Q: Which surface of the target does this nanobody cover?

The target is a tetratricopeptide repeat-containing protein from Actinomycetes: MLQRQVGNRYWQAHTWDSLGYAHHRLGQQSEAIRCYHHALALWREAAERYYEATTLTHLGDSHRAAGAPGLAQRAWRRALAVLELLGHPDAAQLRDRLHTAPEGLP

The starting nanobody is: QVQLQESGGGTVQPGGSLKLSCSAAPEITSSILIMGWFRQAPGQEREFVAGIDWRGGDTYYADSVKGRFTISRDNAMNAVYLQMNSVKAEDTAVYYCAAVVLTRIGGIFSTPEYWGQGTQVTVSS

Structure prediction before any mutation:
């Protein structure tokens, strides 16, 4: 019988995020996106806002690589909103990404 | 065969420090996605402590250990460490090393988990 624990949810979410990145690096963007959505669901269940933002950033990267810049922009803006609410210094790097990769990038 | 081997457990006073180590067998080191530490106190469910994303080196911590514990890996990427500082009685547990490995057979990924046998950490005055 599989036991679910708070720590197990963190591990599972990090695993899904890491698997997504592996797919992303192999160019398998549809699979990467699916993995990131699994990670996001777990982060939201655990109320882990910072990790939610990090996975949203990865999701945006895969949408851009899949030729969906509108979806990329949406994911990055959601990540930025979370980081700004937290007052987290990672917001600065993400603002730069949004500045240098505007919607509709070819 | 033993894929993960923990060491460094023992007894430590409250407020003290202890460093745990876990070595990974060479046949899995190139395929690790994430590696980390869990712990289990008597009568409790196993809980996540800390993890490290193998590709980027990003680290992750349970809230109960943030600021007190640090996970790191060696330069050869075949071991992880857990530096435990400012330890509390609630940190008493068996600590398990764990790794998730990426395997690919016929274009299908799977993510098997490996676990060490555990090392006891006891915080007592």
């Amino acid at each position: 019988m599989l036991q679910r624990q708070v720590g197990n949810r963190y591990w599972q979410a990090h695993t899904w995020d890491s698997l997504g990145y592996a797919h992303h690096r192999l160019g398998q963007q549809s699979e990467a996106i699916r993995c990131y959505h699994h990670a996001l669901a777990l982060w939201r269940e655990a109320a882990e806002r910072y990790y939610e933002a990090t996975t949203l950033t990865h999701l945006g990267d895969s949408h851009r690589a899949a030729g969906a810049p509108g979806l990329a922009q949406r994911a990055w803006r959601r990540a930025l909103a979370v980081l700004e609410l937290l007052g987290h210094p990672d917001a600065a790097q993400l603002r730069d990404r949004l500045h240098t990769a505007p919607e509709g990038l070819p | 065969q033993v894929q993960l081997q923990e060491s460094g457990g023992g007894t430590v006073q409250p407020g003290g420090s202890l460093k745990l180590s876990c070595s990974a067998a060479p046949e899995i080191t190139s395929s690790i996605l994430i590696m980390g530490w869990f712990r289990q106190a008597p009568g409790q469910e196993r809980e996540f402590v800390a993890g490290i994303d193998w590709r980027g080196g990003d680290t992750y911590y349970a809230d109960s250990v943030k600021g007190r514990f640090t996970i790191s890996r060696d330069n050869a990427m075949n071991a992880v460490y857990l530096q435990m500082n400012s330890v509390k009685a609630e940190d008493t547990a068996v600590y398990y090393c764990a790794a998730v490995v990426l395997t690919r057979i016929g274009g299908i990924f799977s993510t098997p988990e490996y676990w060490g046998q555990g090392t006891q950490v006891t915080v007592s005055s």

A: It covers a mostly helical face, running from the target's Trp11 and His14, past polar Asp17 and Ser18, to Leu19, His23 and Leu26. All structures and outcomes here are computed rather than measured, so real binding may differ. Numbering is sequential along each chain, not by an antibody scheme.

Q: Would the binder replacements M35V, D53S and R104F be worth keeping?

A: No, predicted binding declines. In the parent sequence, the best so far, binder Asp53 hydrogen-bonds to target Ser18, while binder Met35 and Arg104 only graze the surface. The candidate cannot be placed reliably, so its contacts are unknown.

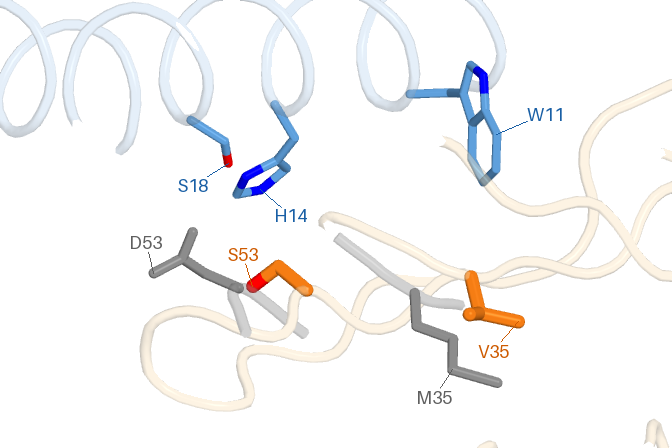
D53S and M35V near target Trp11, His14 and Ser18, with old side chains gray, new ones orange and target residues blue. Only one of the repeated predictions is pictured each time, with dashes for its possible hydrogen bonds; a bond that most other predictions lack is treated as absent in the text.

Q: Do L33Y, R55H and Y60L make a better or worse binder?

A: A far worse one, as modelled. The parent's Leu33 rests on target Ser18, its Arg55 forms a salt bridge with Asp17, and its Tyr60 lies against His14. No dependable pose emerges, but a mostly neutral histidine is unlikely to preserve that bridge.

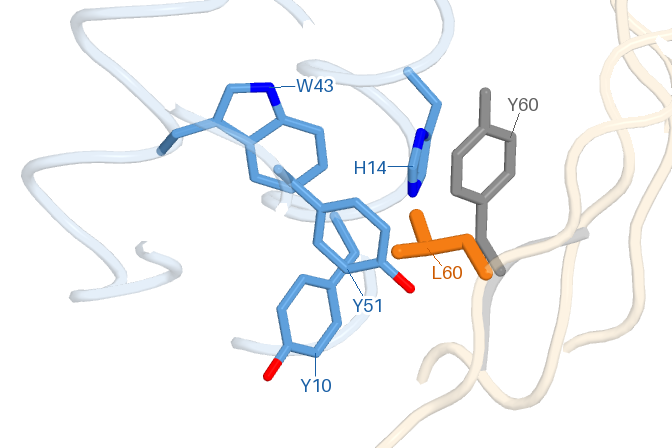
Y60L laid onto the parent's pose, near target Tyr10 and His14.

Q: How is binding affected by A99M, V100Q and F109H?

A: Negatively, by prediction. The parent's Val100 contacts target Trp11, which its Ala99 skims, and its Phe109 covers target Leu19, His23 and Leu26. More polar side chains may suit these greasy patches poorly, though the new arrangement is uncertain.

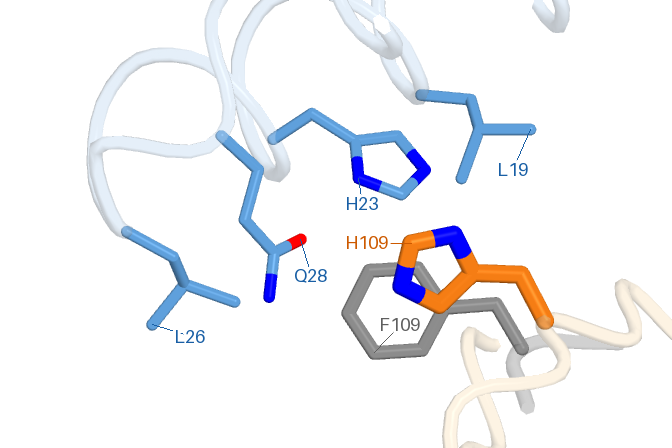
F109H laid onto the parent's pose, near target Leu19, His23 and Leu26.

Q: Where do D53E, R55Y and Y60R belong: stronger, weaker or unchanged?

A: Weaker, the prediction says, with no trustworthy pose. Removing the binder's Arg55 while keeping an acid at position 53 may leave target Asp17 facing unfavorable charge.

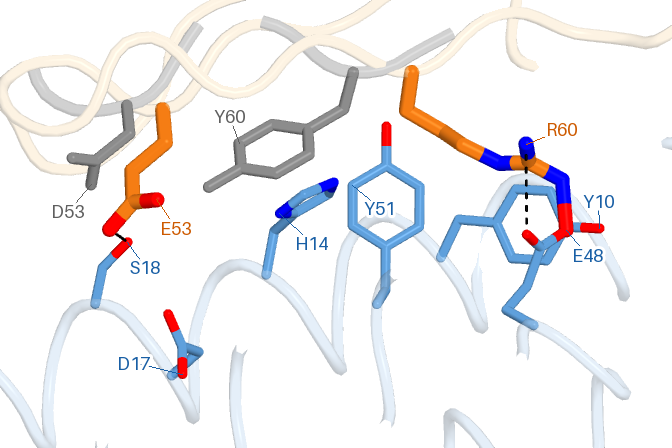
Y60R and D53E near target Tyr10, His14, Asp17 and Ser18.

Q: Are D53Y, G56D and T111S favorable?

A: Yes, strongly favorable in the prediction, and this candidate becomes the parent sequence. Where binder Asp53 bonded to target Ser18, Tyr53 lies against His14 and Ser18 and hydrogen-bonds to His14. The binder's Asp56 makes no lasting contact, its Ser111 loosens on target Leu19, and its Phe109 trades Leu19 for Gln28. The tyrosine plausibly drives the gain, but it is not tested alone.

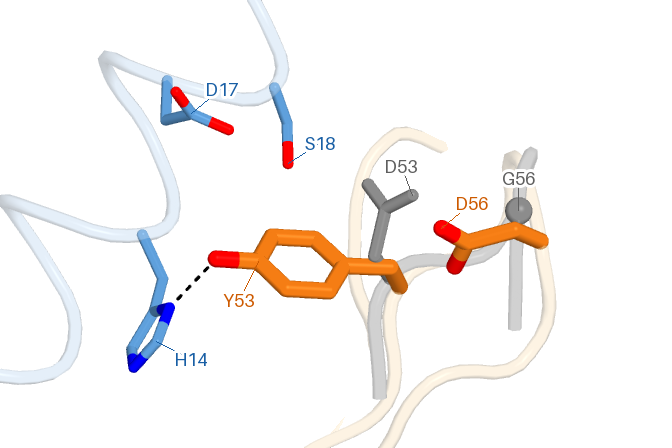
D53Y and G56D with target His14, Asp17 and Ser18.

Q: Would I34D, S110E and E113D be worth adopting?

A: No, binding is expected to decline. Binder Asp34 keeps target Trp11 and adds a hydrogen bond to Ser18, while binder Glu110 stays clear. However, the shorter Asp113 loses Glu113's bond to target Trp11, and Tyr53 switches its bond from target His14 to Asp17. Either loss could matter.

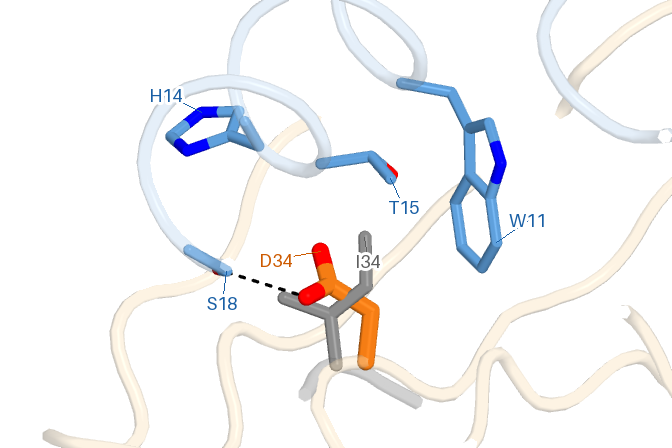
I34D near target Trp11, Thr15 and Ser18.

Q: Is the binder better or worse with L33A, V100Q and F109L?

A: Far worse, by prediction, and its placement is unresolved. The parent's Leu33 sits on target Ser18 and Leu19, its Val100 on Trp11 and Thr15, and its Phe109 on His23, Leu26 and Gln28. Smaller or more polar replacements may thin this coverage.

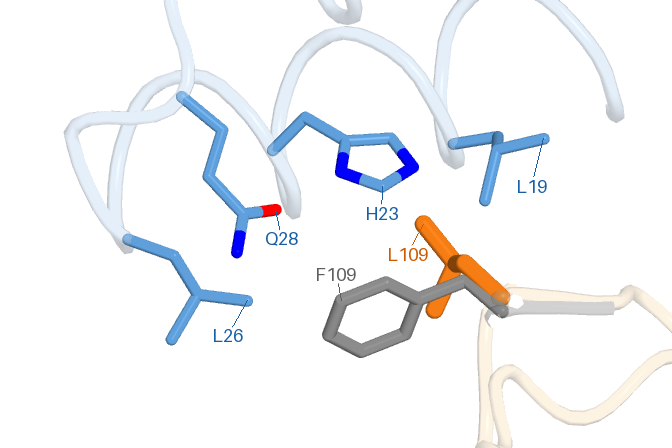
F109L laid onto the parent's pose, near target His23, Leu26 and Gln28.

Q: What do L33K, Y53F and L102W do to binding?

A: They sharply reduce predicted binding, leaving no credible pose. Binder Phe53 lacks the hydroxyl that probably bonds to target His14, and Lys33 would bring charge beside target Leu19. The parent's Leu102 makes only glancing contact, so tryptophan's effect there is unclear.

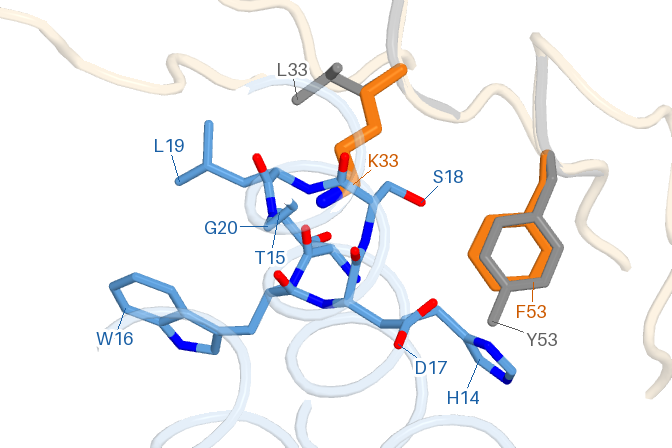
Y53F and L33K laid onto the parent's pose, near target His14, Ser18 and Leu19.

Q: Stronger, weaker or unchanged with I34W, Y60T and E113I?

A: Much weaker, as computed, with no settled pose. Binder Trp34 may crowd target Trp11 and Thr15, where isoleucine fits. Thr60 lacks the ring that meets target Tyr10 and His14, and Ile113's side chain cannot hydrogen-bond to target Trp11.

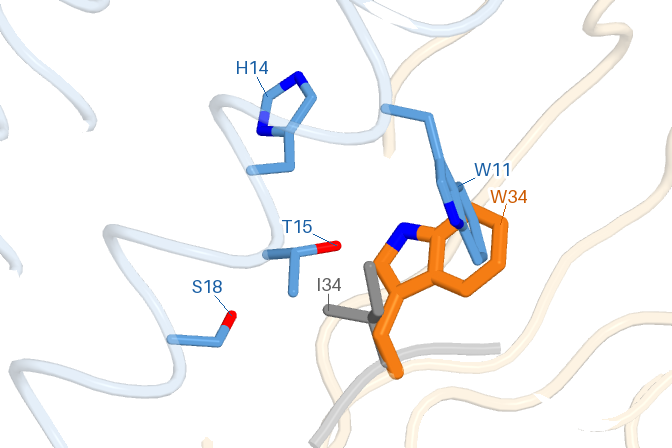
I34W laid onto the parent's pose, near target Trp11 and Thr15.

Q: Is the combination of Y53E, R55H and S111T favorable?

A: No, it is predicted to be unfavorable. Binder Glu53 still bonds to target His14 but sits near the like-charged Asp17. Binder His55 keeps target Tyr21 but loses the salt bridge. These charge effects seem to outweigh Thr111's closer fit against target Leu19.

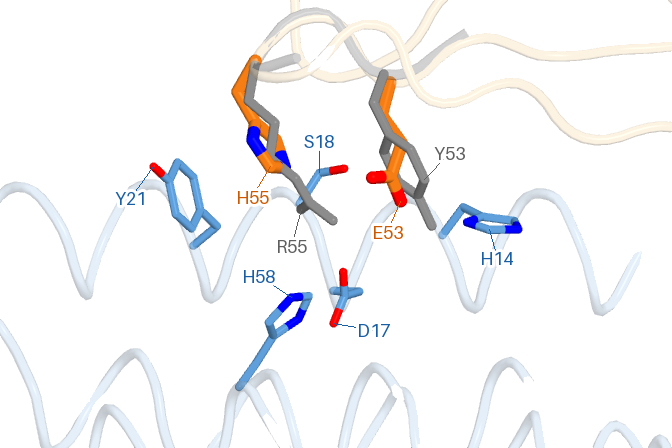
Y53E and R55H near target His14, Asp17 and Tyr21.

Q: Would I34D, I108T and F109L be worth keeping?

A: Yes, predicted binding improves, and all three enter the parent sequence. Binder Asp34 retains isoleucine's contacts with target Trp11 and Thr15 and adds a hydrogen bond to Ser18. Binder Thr108 stays off the surface, and Leu109 only brushes target His23 and Gln28. The new bond may help, although I34D also appears in an earlier losing candidate, so its companions matter.

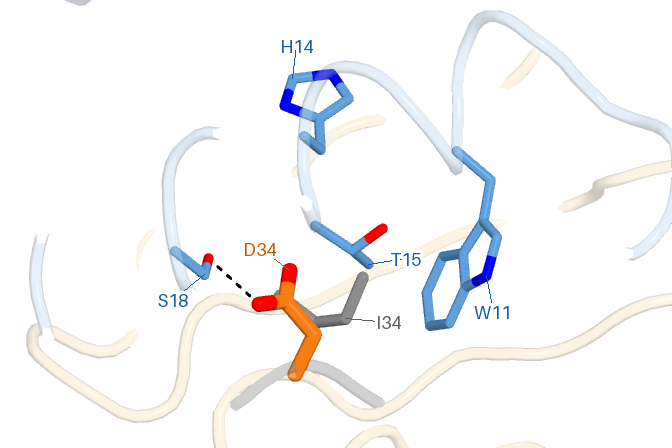
I34D with target Trp11, His14, Thr15 and Ser18.

Q: Do Y60S, V100G and E113L give a better or worse binder?

A: A far worse one is expected. All three parent residues touch target Trp11, so stripping its partners together is a likely cause, though the candidate's own contacts cannot be assigned.

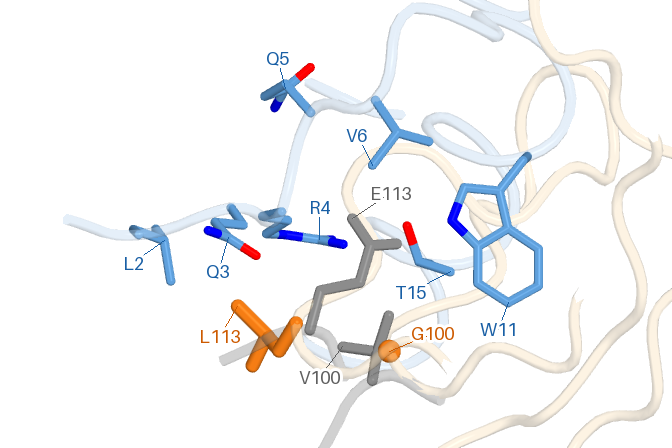
E113L and V100G laid onto the parent's pose, near target Gln3, Trp11 and Thr15.

Q: How does binding respond to L33V, M35S and L109G?

A: Very negatively, in the model, with no convincing placement. The parent's Met35 and Leu109 touch only lightly, while its Leu33 covers target Ser18 and Leu19. Shrinking all three may cost contact or unsettle the binder's loops.

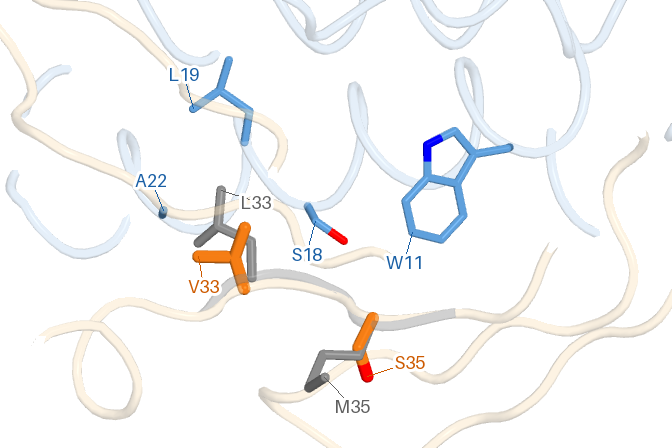
L33V and M35S laid onto the parent's pose, near target Trp11, Ser18 and Leu19.

Q: How do V100A, S110E and P112E sort: stronger, weaker or unchanged?

A: Stronger, by prediction, making this the parent sequence. Binder Ala100 keeps target Thr15 but gives up Trp11, binder Glu110 grazes target Leu19, and Glu112 has no stable partner. Elsewhere, the binder's Leu102 settles on target Ala22, and its Leu109 gains a backbone hydrogen bond to His23. The benefit may come from CDR3, the loop carrying these residues, reseating.

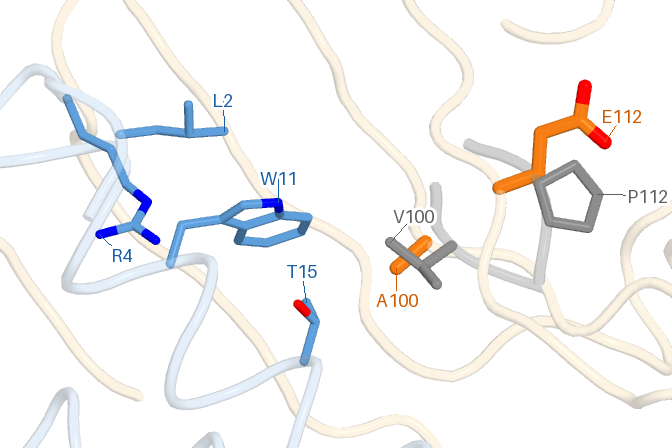
V100A and P112E with target Arg4, Trp11 and Thr15.

Q: Are Y53T, A99G and A100P favorable?

A: No, highly unfavorable as modelled. Binder Thr53 loses the hold on target His14 and merely skims Ser18, while Gly99 drops a faint contact with target Trp11. Binder Pro100 reaches both Trp11 and Thr15, apparently without compensating.

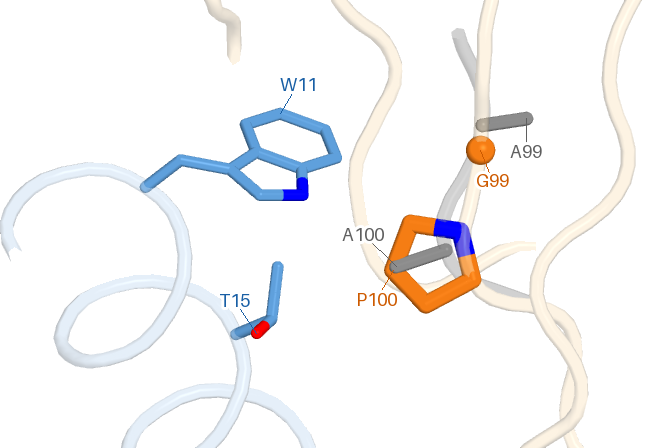
A100P and A99G near target Trp11 and Thr15.

Q: Would D34Y, Y60A and L102Y be worth adopting?

A: No, computed binding falls steeply. Binder Tyr34 meets target Trp11 and His14 but forfeits the Ser18 bond. Ala60 keeps target His14 while losing Tyr10 and Trp11, and Tyr102 hardly reaches target Ala22. The backbone bond to target His23 also disappears.

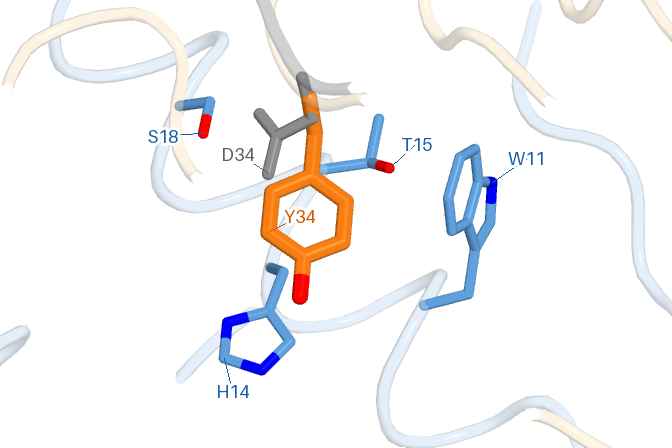
D34Y near target Trp11, His14 and Ser18.

Q: Better or worse with Y53D, E110K and S111T?

A: Far worse, the model predicts. Binder Asp53 loses target His14 and may be repelled by Asp17. Binder Lys110 and Thr111 remain marginal against target Leu19. The backbone bond to target His23 goes, and a new bond from binder Asp58 to target Tyr51 seems insufficient.

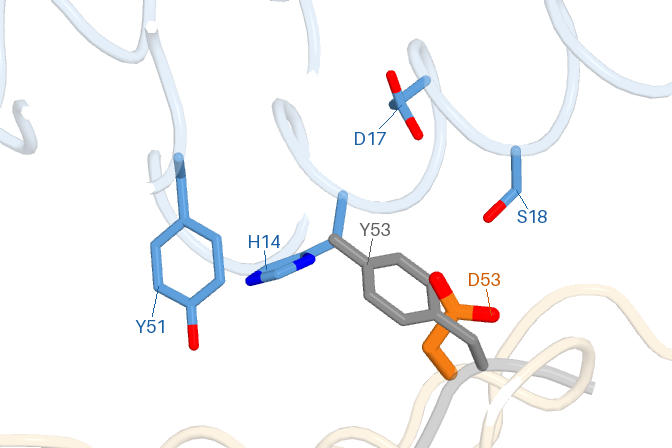
Y53D with target His14, Asp17, Ser18 and Tyr51.

Q: Which candidate is best overall?

A: The one combining I34D, D53Y, G56D, V100A, I108T, F109L, S110E, T111S and P112E. It is predicted to bind far better than the start, with a confidently modelled interface: QVQLQESGGGTVQPGGSLKLSCSAAPEITSSILDMGWFRQAPGQEREFVAGIYWRDGDTYYADSVKGRFTISRDNAMNAVYLQMNSVKAEDTAVYYCAAAVLTRIGGTLESEEYWGQGTQVTVSS

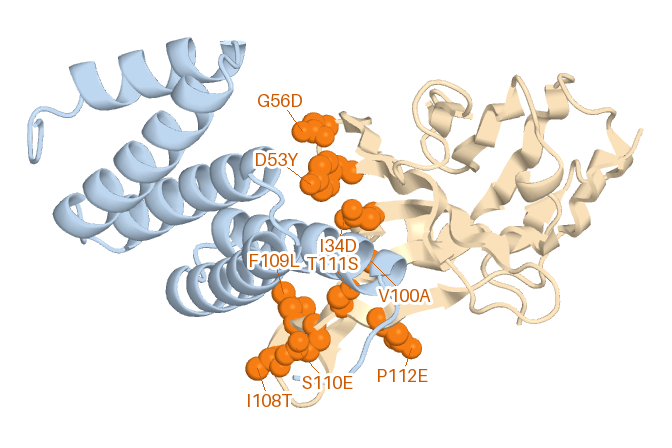
The final complex, with the target pale blue, the binder pale orange and side chains that differ from the start as orange spheres.

Q: What does this target want from a binder?

A: The predictions favor aromatic side chains around the target's Trp11 and His14, supplied by binder Phe38, Phe48, Tyr53 and Tyr60. They also favor well-placed polar partners: binder Glu113 for Trp11, Asp34 for Ser18, and positively charged Arg55 for Asp17. Binder leucines at 33, 102 and 109 meet target Leu19, Ala22 and His23, the last through a backbone bond, while a small nonpolar residue at 100 covers Thr15.

They disfavor candidates with an acid at binder position 53, a bulky ring at 34, or the loss of Leu33, Arg55, Tyr60 or Glu113. Because the replacements come in groups, each single-position preference remains an inference.